# Mutating a minibinder against a DUF2848 domain-containing protein

The target is a DUF2848 domain-containing protein from Pseudomonadota.

Target sequence: MTPFTLDAASLPITITALVIAGWAGRDAAAVQHHIDELAAIGVKPPRVTPLFYRVGAGLLTTGPAIEVAGTGSTGEAEAVLIGHAGEMLVGVGSDHTDRMAEAAGVTWSKQMCPKPVSAELWRYADVEPHWDRLELSSLVLQNGVWRDYQRGAMTGLRHPDDLVARYTGTARLDDGTAMYCGTMPAIAPISFAQAFAATLFDPVLGRTLVCRYAILALPLAD

Starting binder: DEFRDALLDLLKKMHKAKTDENWKALLKLVRANSMPTQFFNVESLDASNEVDPEELWKIGVWYMLQ

Structures and outcomes here are computed rather than measured, with each change in binding reflecting how a prediction model rates that mutant's interface.

## 1. Leu8Phe/Met35Glu/Pro36Tyr/Met64Phe

In the starting binder, our first parent, Leu8 rests on the target's Glu37, Met35 has no steady contact, and Pro36 grazes Ile190. Met64 lies against the target's Ile41 and makes a backbone hydrogen bond to His34. Do these mutations make the binder less effective in the prediction?

Yes, less effective. The mutant has no reliable placement on the target, and the loss can't be assigned to any one mutation.

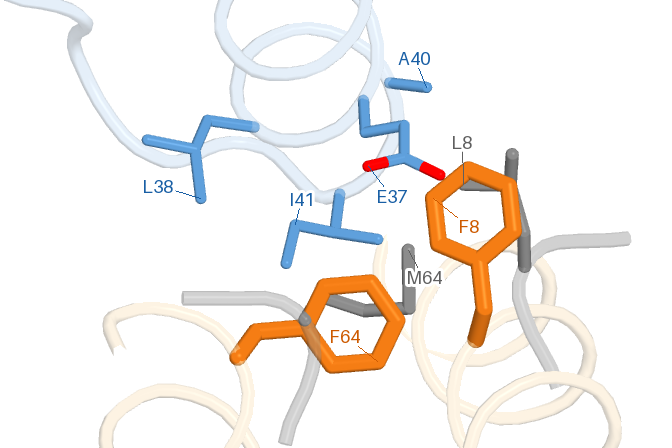
Met64Phe and Leu8Phe near the target's Glu37 and Ile41, with old side chains in gray, new ones in orange and target residues in blue. In every panel, a dashed line is a polar contact in that particular model; some don't hold up in repeat predictions, and the text doesn't count them.

## 2. Arg4Met/Pro36Asp/Phe39Met/Met64Thr

Alongside Pro36 and Met64, this mutant changes Arg4, which forms a salt bridge with the target's Glu37, and Phe39, which nestles against its Gly72, Thr74, Arg99, Ile190 and Ser191. Is the set predicted to be deleterious?

Yes, severely. No dependable pose emerges. Giving up a charge pair and a well-surrounded aromatic ring could both be costly.

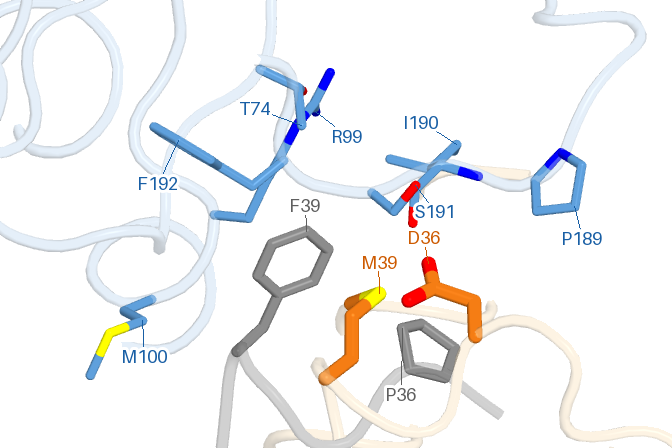
Phe39Met and Pro36Asp, overlaid on the parent's pose, near the target's Thr74, Arg99 and Ile190.

## 3. Leu65Arg

Leu65, in the binder's fourth helix, leans on the target's Leu38. Is predicted binding lower or higher with arginine here?

Lower, and the pose is uncertain. In this parent, arginine may be a poorer partner for the nonpolar Leu38, though there are no trustworthy contacts to check.

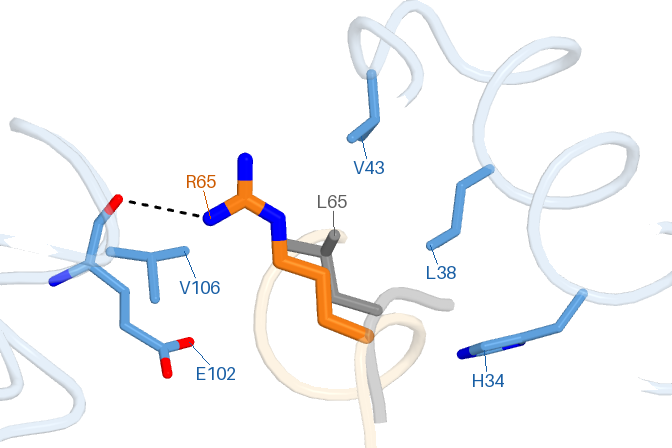
Leu65Arg beside the target's His34, Leu38 and Glu102.

## 4. Lys12Tyr/His15Phe

On the binder's first helix, Lys12 touches the target's Ala40, and His15 touches Ile41 and Gly42. Is this mutant predicted to be better than the parent, worse, or the same?

Much worse, with no convincing docking. Bulky, nonpolar rings may fit badly at the end of the target's helix, where backbone carbonyls tend to be exposed.

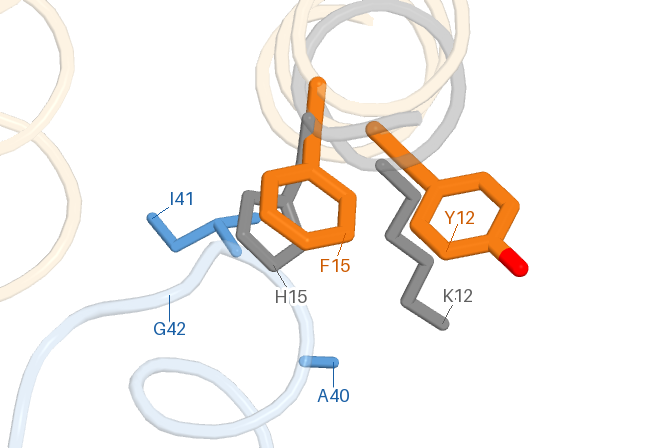
His15Phe and Lys12Tyr, overlaid on the parent's pose, by the target's Ala40, Ile41 and Gly42.

## 5. Gln38Ser

Gln38, in the binder's third helix, lies against the target's Ser191. With serine instead, does the modelled binder attach better than before?

No, far less well, and its position is unresolved. Serine is polar too, but probably too short to reach the target's loop as glutamine does.

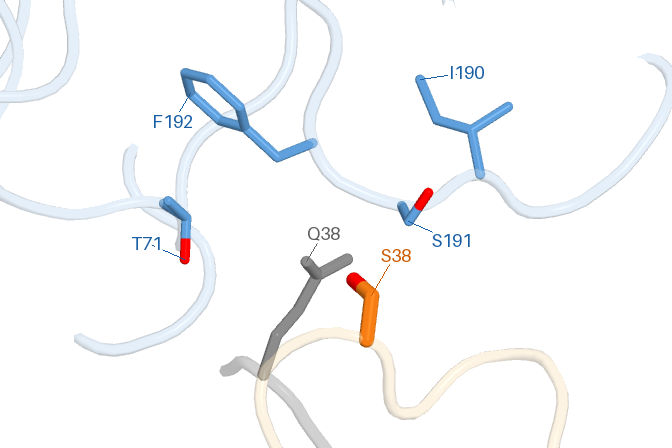
Gln38Ser next to the target's Ile190, Ser191 and Phe192.

## 6. Met35Glu

The binder's Met35 makes no lasting contact with the target. Does glutamate here, on its own, weaken predicted binding?

Yes, it does. The pose is again unreliable, and the contacts offer no explanation.

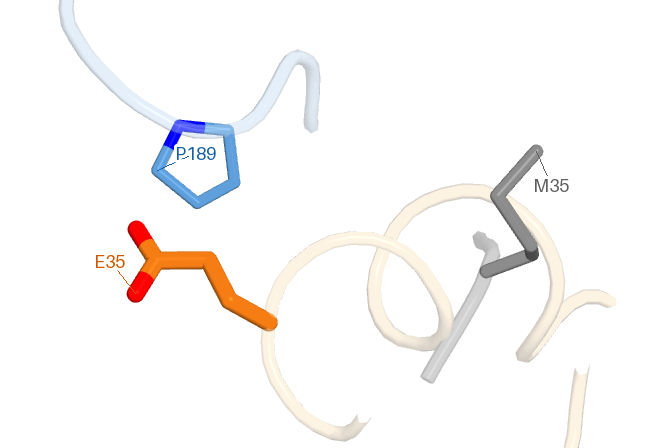
Met35Glu, overlaid on the parent's pose, near the target's Pro189.

## 7. Phe39Ile

The binder's Phe39 sits among the target's Gly72, Thr74, Arg99, Ile190 and Ser191. Is isoleucine expected to harm binding?

Yes, badly, and no clear pose remains. Hydrophobicity alone seems insufficient: a shorter, branched side chain probably can't fill the space of a flat ring.

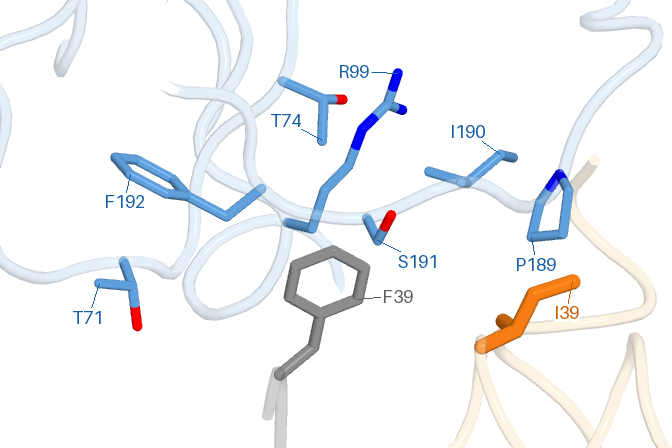
Phe39Ile, overlaid on the parent's pose, among the target's Thr74, Arg99 and Ile190.

## 8. Arg4Glu/Phe39Tyr

This pair reverses the charge of Arg4, which pairs with the target's Glu37, and adds a hydroxyl to Phe39, which lies by the target's Arg99 and Ile190. Does computed binding go down or up?

Far down, without a credible pose. Glu4 could repel the target's Glu37, the hydroxyl could crowd a snug site, or both.

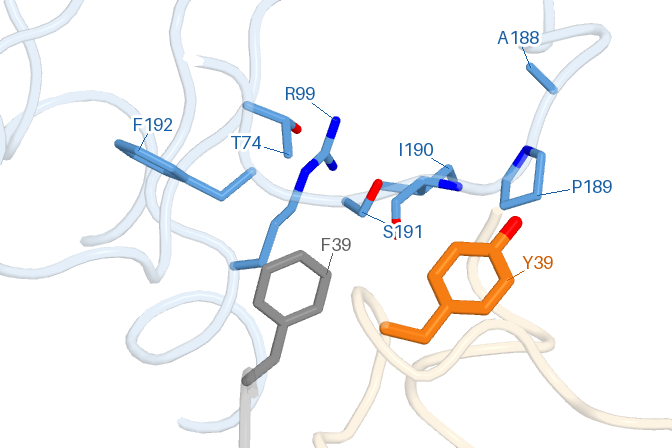
Phe39Tyr, overlaid on the parent's pose, among the target's Thr74, Arg99 and Ile190.

## 9. Leu8Arg/His15Met

Leu8 contacts the target's Glu37, while His15 meets its Ile41 and Gly42. How does this mutant compare with the parent in the prediction?

It is much worse and has no settled pose. Arginine near a glutamate sounds attractive, but any benefit is invisible here. Methionine, like phenylalanine, also removes the hydrogen-bond donor from side chain 15, which may matter.

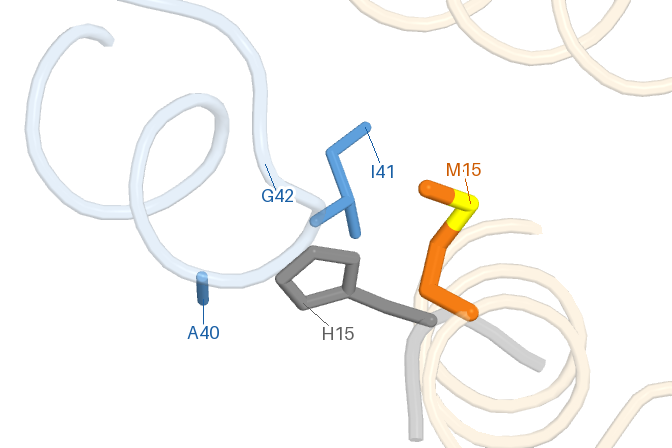
His15Met, overlaid on the parent's pose, by the target's Ala40, Ile41 and Gly42.

## 10. His15Asn/Met35Glu/Pro36Ile/Pro53Arg

His15 sits on the target's Ile41 and Gly42, Pro36 brushes Ile190, and neither Met35 nor Pro53 has a steady contact. Is this mutant predicted to attach better?

Yes, it is, and it becomes the parent. Asn15 hydrogen-bonds to the backbone of the target's Ala40 while touching Ile41. Glu35 rests on the target's Pro189 and hydrogen-bonds to the backbone of Ile190. Ile36 and Arg53 make no steady contacts.

The new bonds could anchor separate patches, and replacing prolines might steady the binder's helices. No mutation can take sole credit, and since Met35Glu alone scores worse, its effect appears to depend on its company.

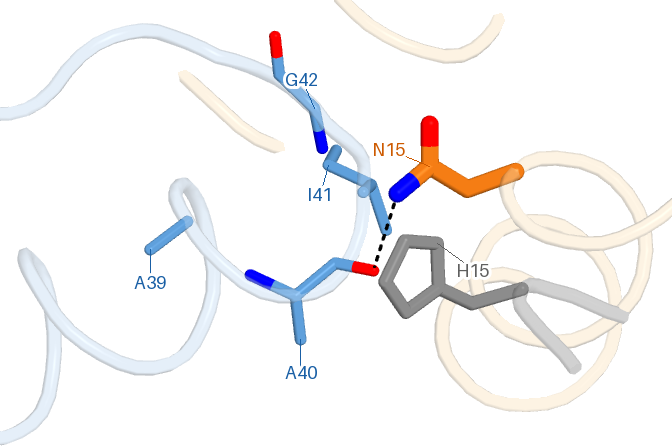
His15Asn beside the target's Ala40, Ile41 and Gly42.

## 11. Trp62Glu

In the new parent, Trp62 of the fourth helix lies against the target's Ile190. Does glutamate make the binder less effective in the model?

No, about equally effective, so the parent stays. Glu62 contacts the target's Arg99 and Glu102, and the binder's Leu65 gains a backbone hydrogen bond to His34. These gains may offset the lost ring and the like charge of Glu102 close by.

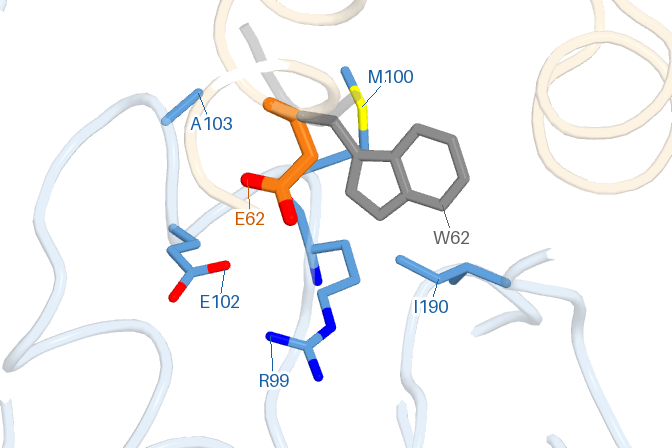
Trp62Glu near the target's Arg99, Glu102 and Ile190.

## 12. Asn41Pro

Asn41 is in a binder loop and has no steady contact with the target. Is proline predicted to be deleterious?

No, it is advantageous, and it is carried forward. Pro41 makes no steady contact either, so contacts don't explain the gain. Proline restricts the backbone and may stiffen the loop just after Phe39.

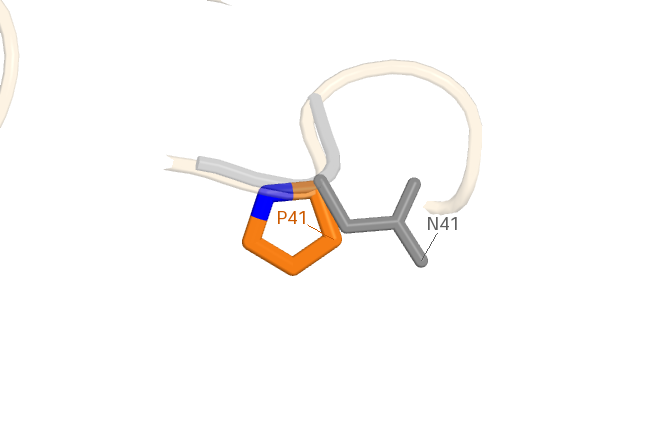
Asn41Pro, with the old binder overlaid on the new pose and no target residue near enough to draw.

## 13. Leu11Tyr/Met64Thr

Leu11 and Met64 both press on the target's Ile41, and Met64 also makes a backbone hydrogen bond to His34. Is predicted binding lower or higher afterwards?

Much lower. Both new residues still touch the target's Ile41, which also gains a contact from Leu8 and a backbone hydrogen bond from Asn15, but position 64 loses its bond to His34. Bulky tyrosine and short, polar threonine may simply fit this nonpolar spot less well.

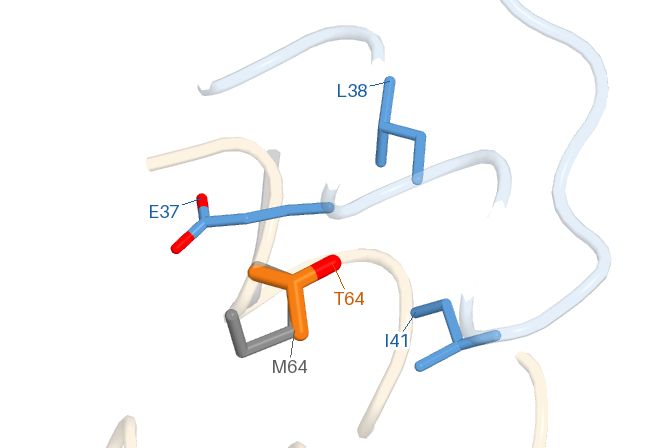
Met64Thr near the target's Glu37, Leu38 and Ile41.

## 14. Ala17Lys/Leu65Arg

Ala17, in a binder loop, has no steady contact, and Leu65 rests on the target's Leu38. Is the computed result better, worse or the same?

Better, and this mutant becomes the parent. Lys17 makes no steady contact. Arg65 still lies on the target's Leu38 and takes over the backbone hydrogen bond to His34 from Met64, while the binder's Phe40 gains contact with Arg99.

Arginine's long hydrocarbon stem can plausibly stand in for leucine. Yet Leu65Arg alone hurts the starting design, so the gain may depend on Lys17 or on the mutations adopted since.

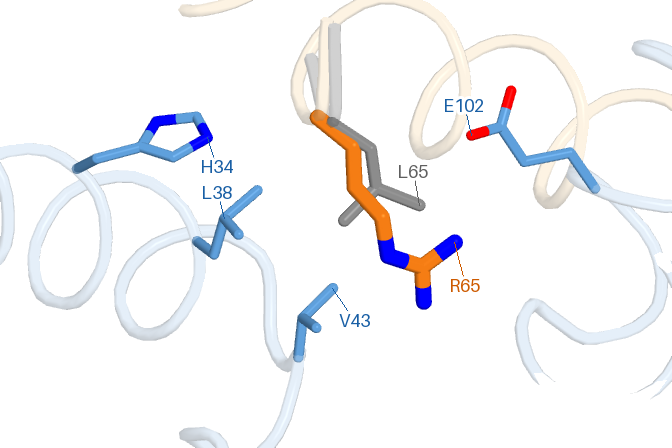
Leu65Arg beside the target's His34, Leu38 and Glu102.

## 15. Trp62Tyr/Arg65Glu

Trp62 now lies against the target's Arg99, Glu102 and Ala103, with a hydrogen bond to Glu102. Arg65 meets the target's Leu38 and His34. Does this pair improve predicted attachment?

No, it is far weaker, and the parent stays. Tyr62 touches the same residues and Glu65 keeps its contacts, but positions 62 and 66 both lose their hydrogen bonds to the target's Glu102. Since Trp62Glu is neutral in an earlier parent, the charge reversal at 65 near Glu102 is a reasonable suspect, though it isn't tested alone.

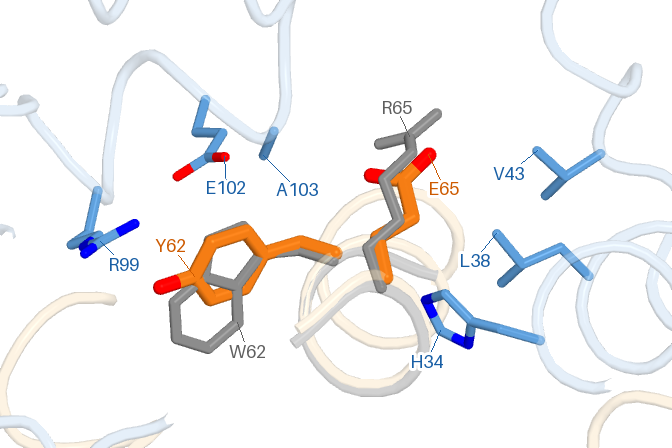
Trp62Tyr and Arg65Glu near the target's His34, Leu38, Arg99 and Glu102.

## What the target wants

The best design is mutant 14, which carries His15Asn/Ala17Lys/Met35Glu/Pro36Ile/Asn41Pro/Pro53Arg/Leu65Arg. Its modelled interface is confident, and it is predicted to bind far better than the starting binder.

Final binder: DEFRDALLDLLKKMNKKKTDENWKALLKLVRANSEITQFFPVESLDASNEVDREELWKIGVWYMRQ

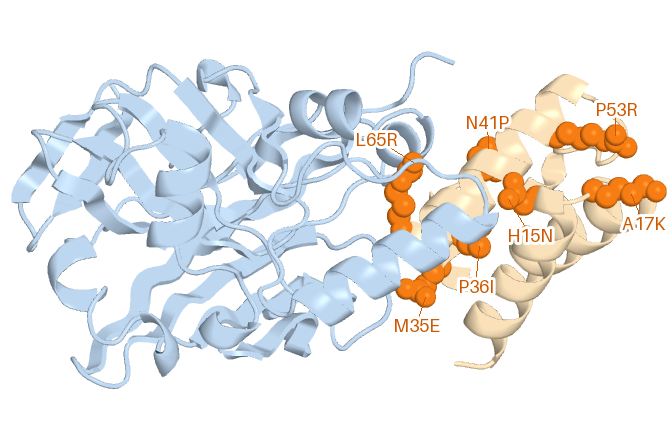
The final complex, with the target in pale blue, the binder in pale orange and side chains changed from the start as orange spheres.

Along the target's helix from His34 to Ile41, the predictions favor nonpolar packing edged by polar contacts. The binder's Leu11 and Met64 cover Ile41, Arg4 pairs with Glu37 beside Leu8, and the small amide of Asn15 bonds to the backbone of Ala40. Arg65 lies along Leu38, although it appears in a gain only alongside other mutations.

At the target's loop from Pro189 to Phe192, they favor phenylalanine at binder position 39 and polar side chains long enough to reach the backbone, namely Gln38 and, in the right company, Glu35. The binder's Phe40 and Trp62 cover the helix bearing Arg99, where Trp62 and Gln66 hydrogen-bond to Glu102. Proline is preferred at binder position 41, despite making no steady contact.

The clearest changes to avoid are shortening Gln38 and swapping Phe39 for isoleucine. On the weaker evidence of combined mutations, the predictions also disfavor other replacements for Phe39, nonpolar side chains at 15, changes to Leu11 or Met64, and negative charge at 4 or 65.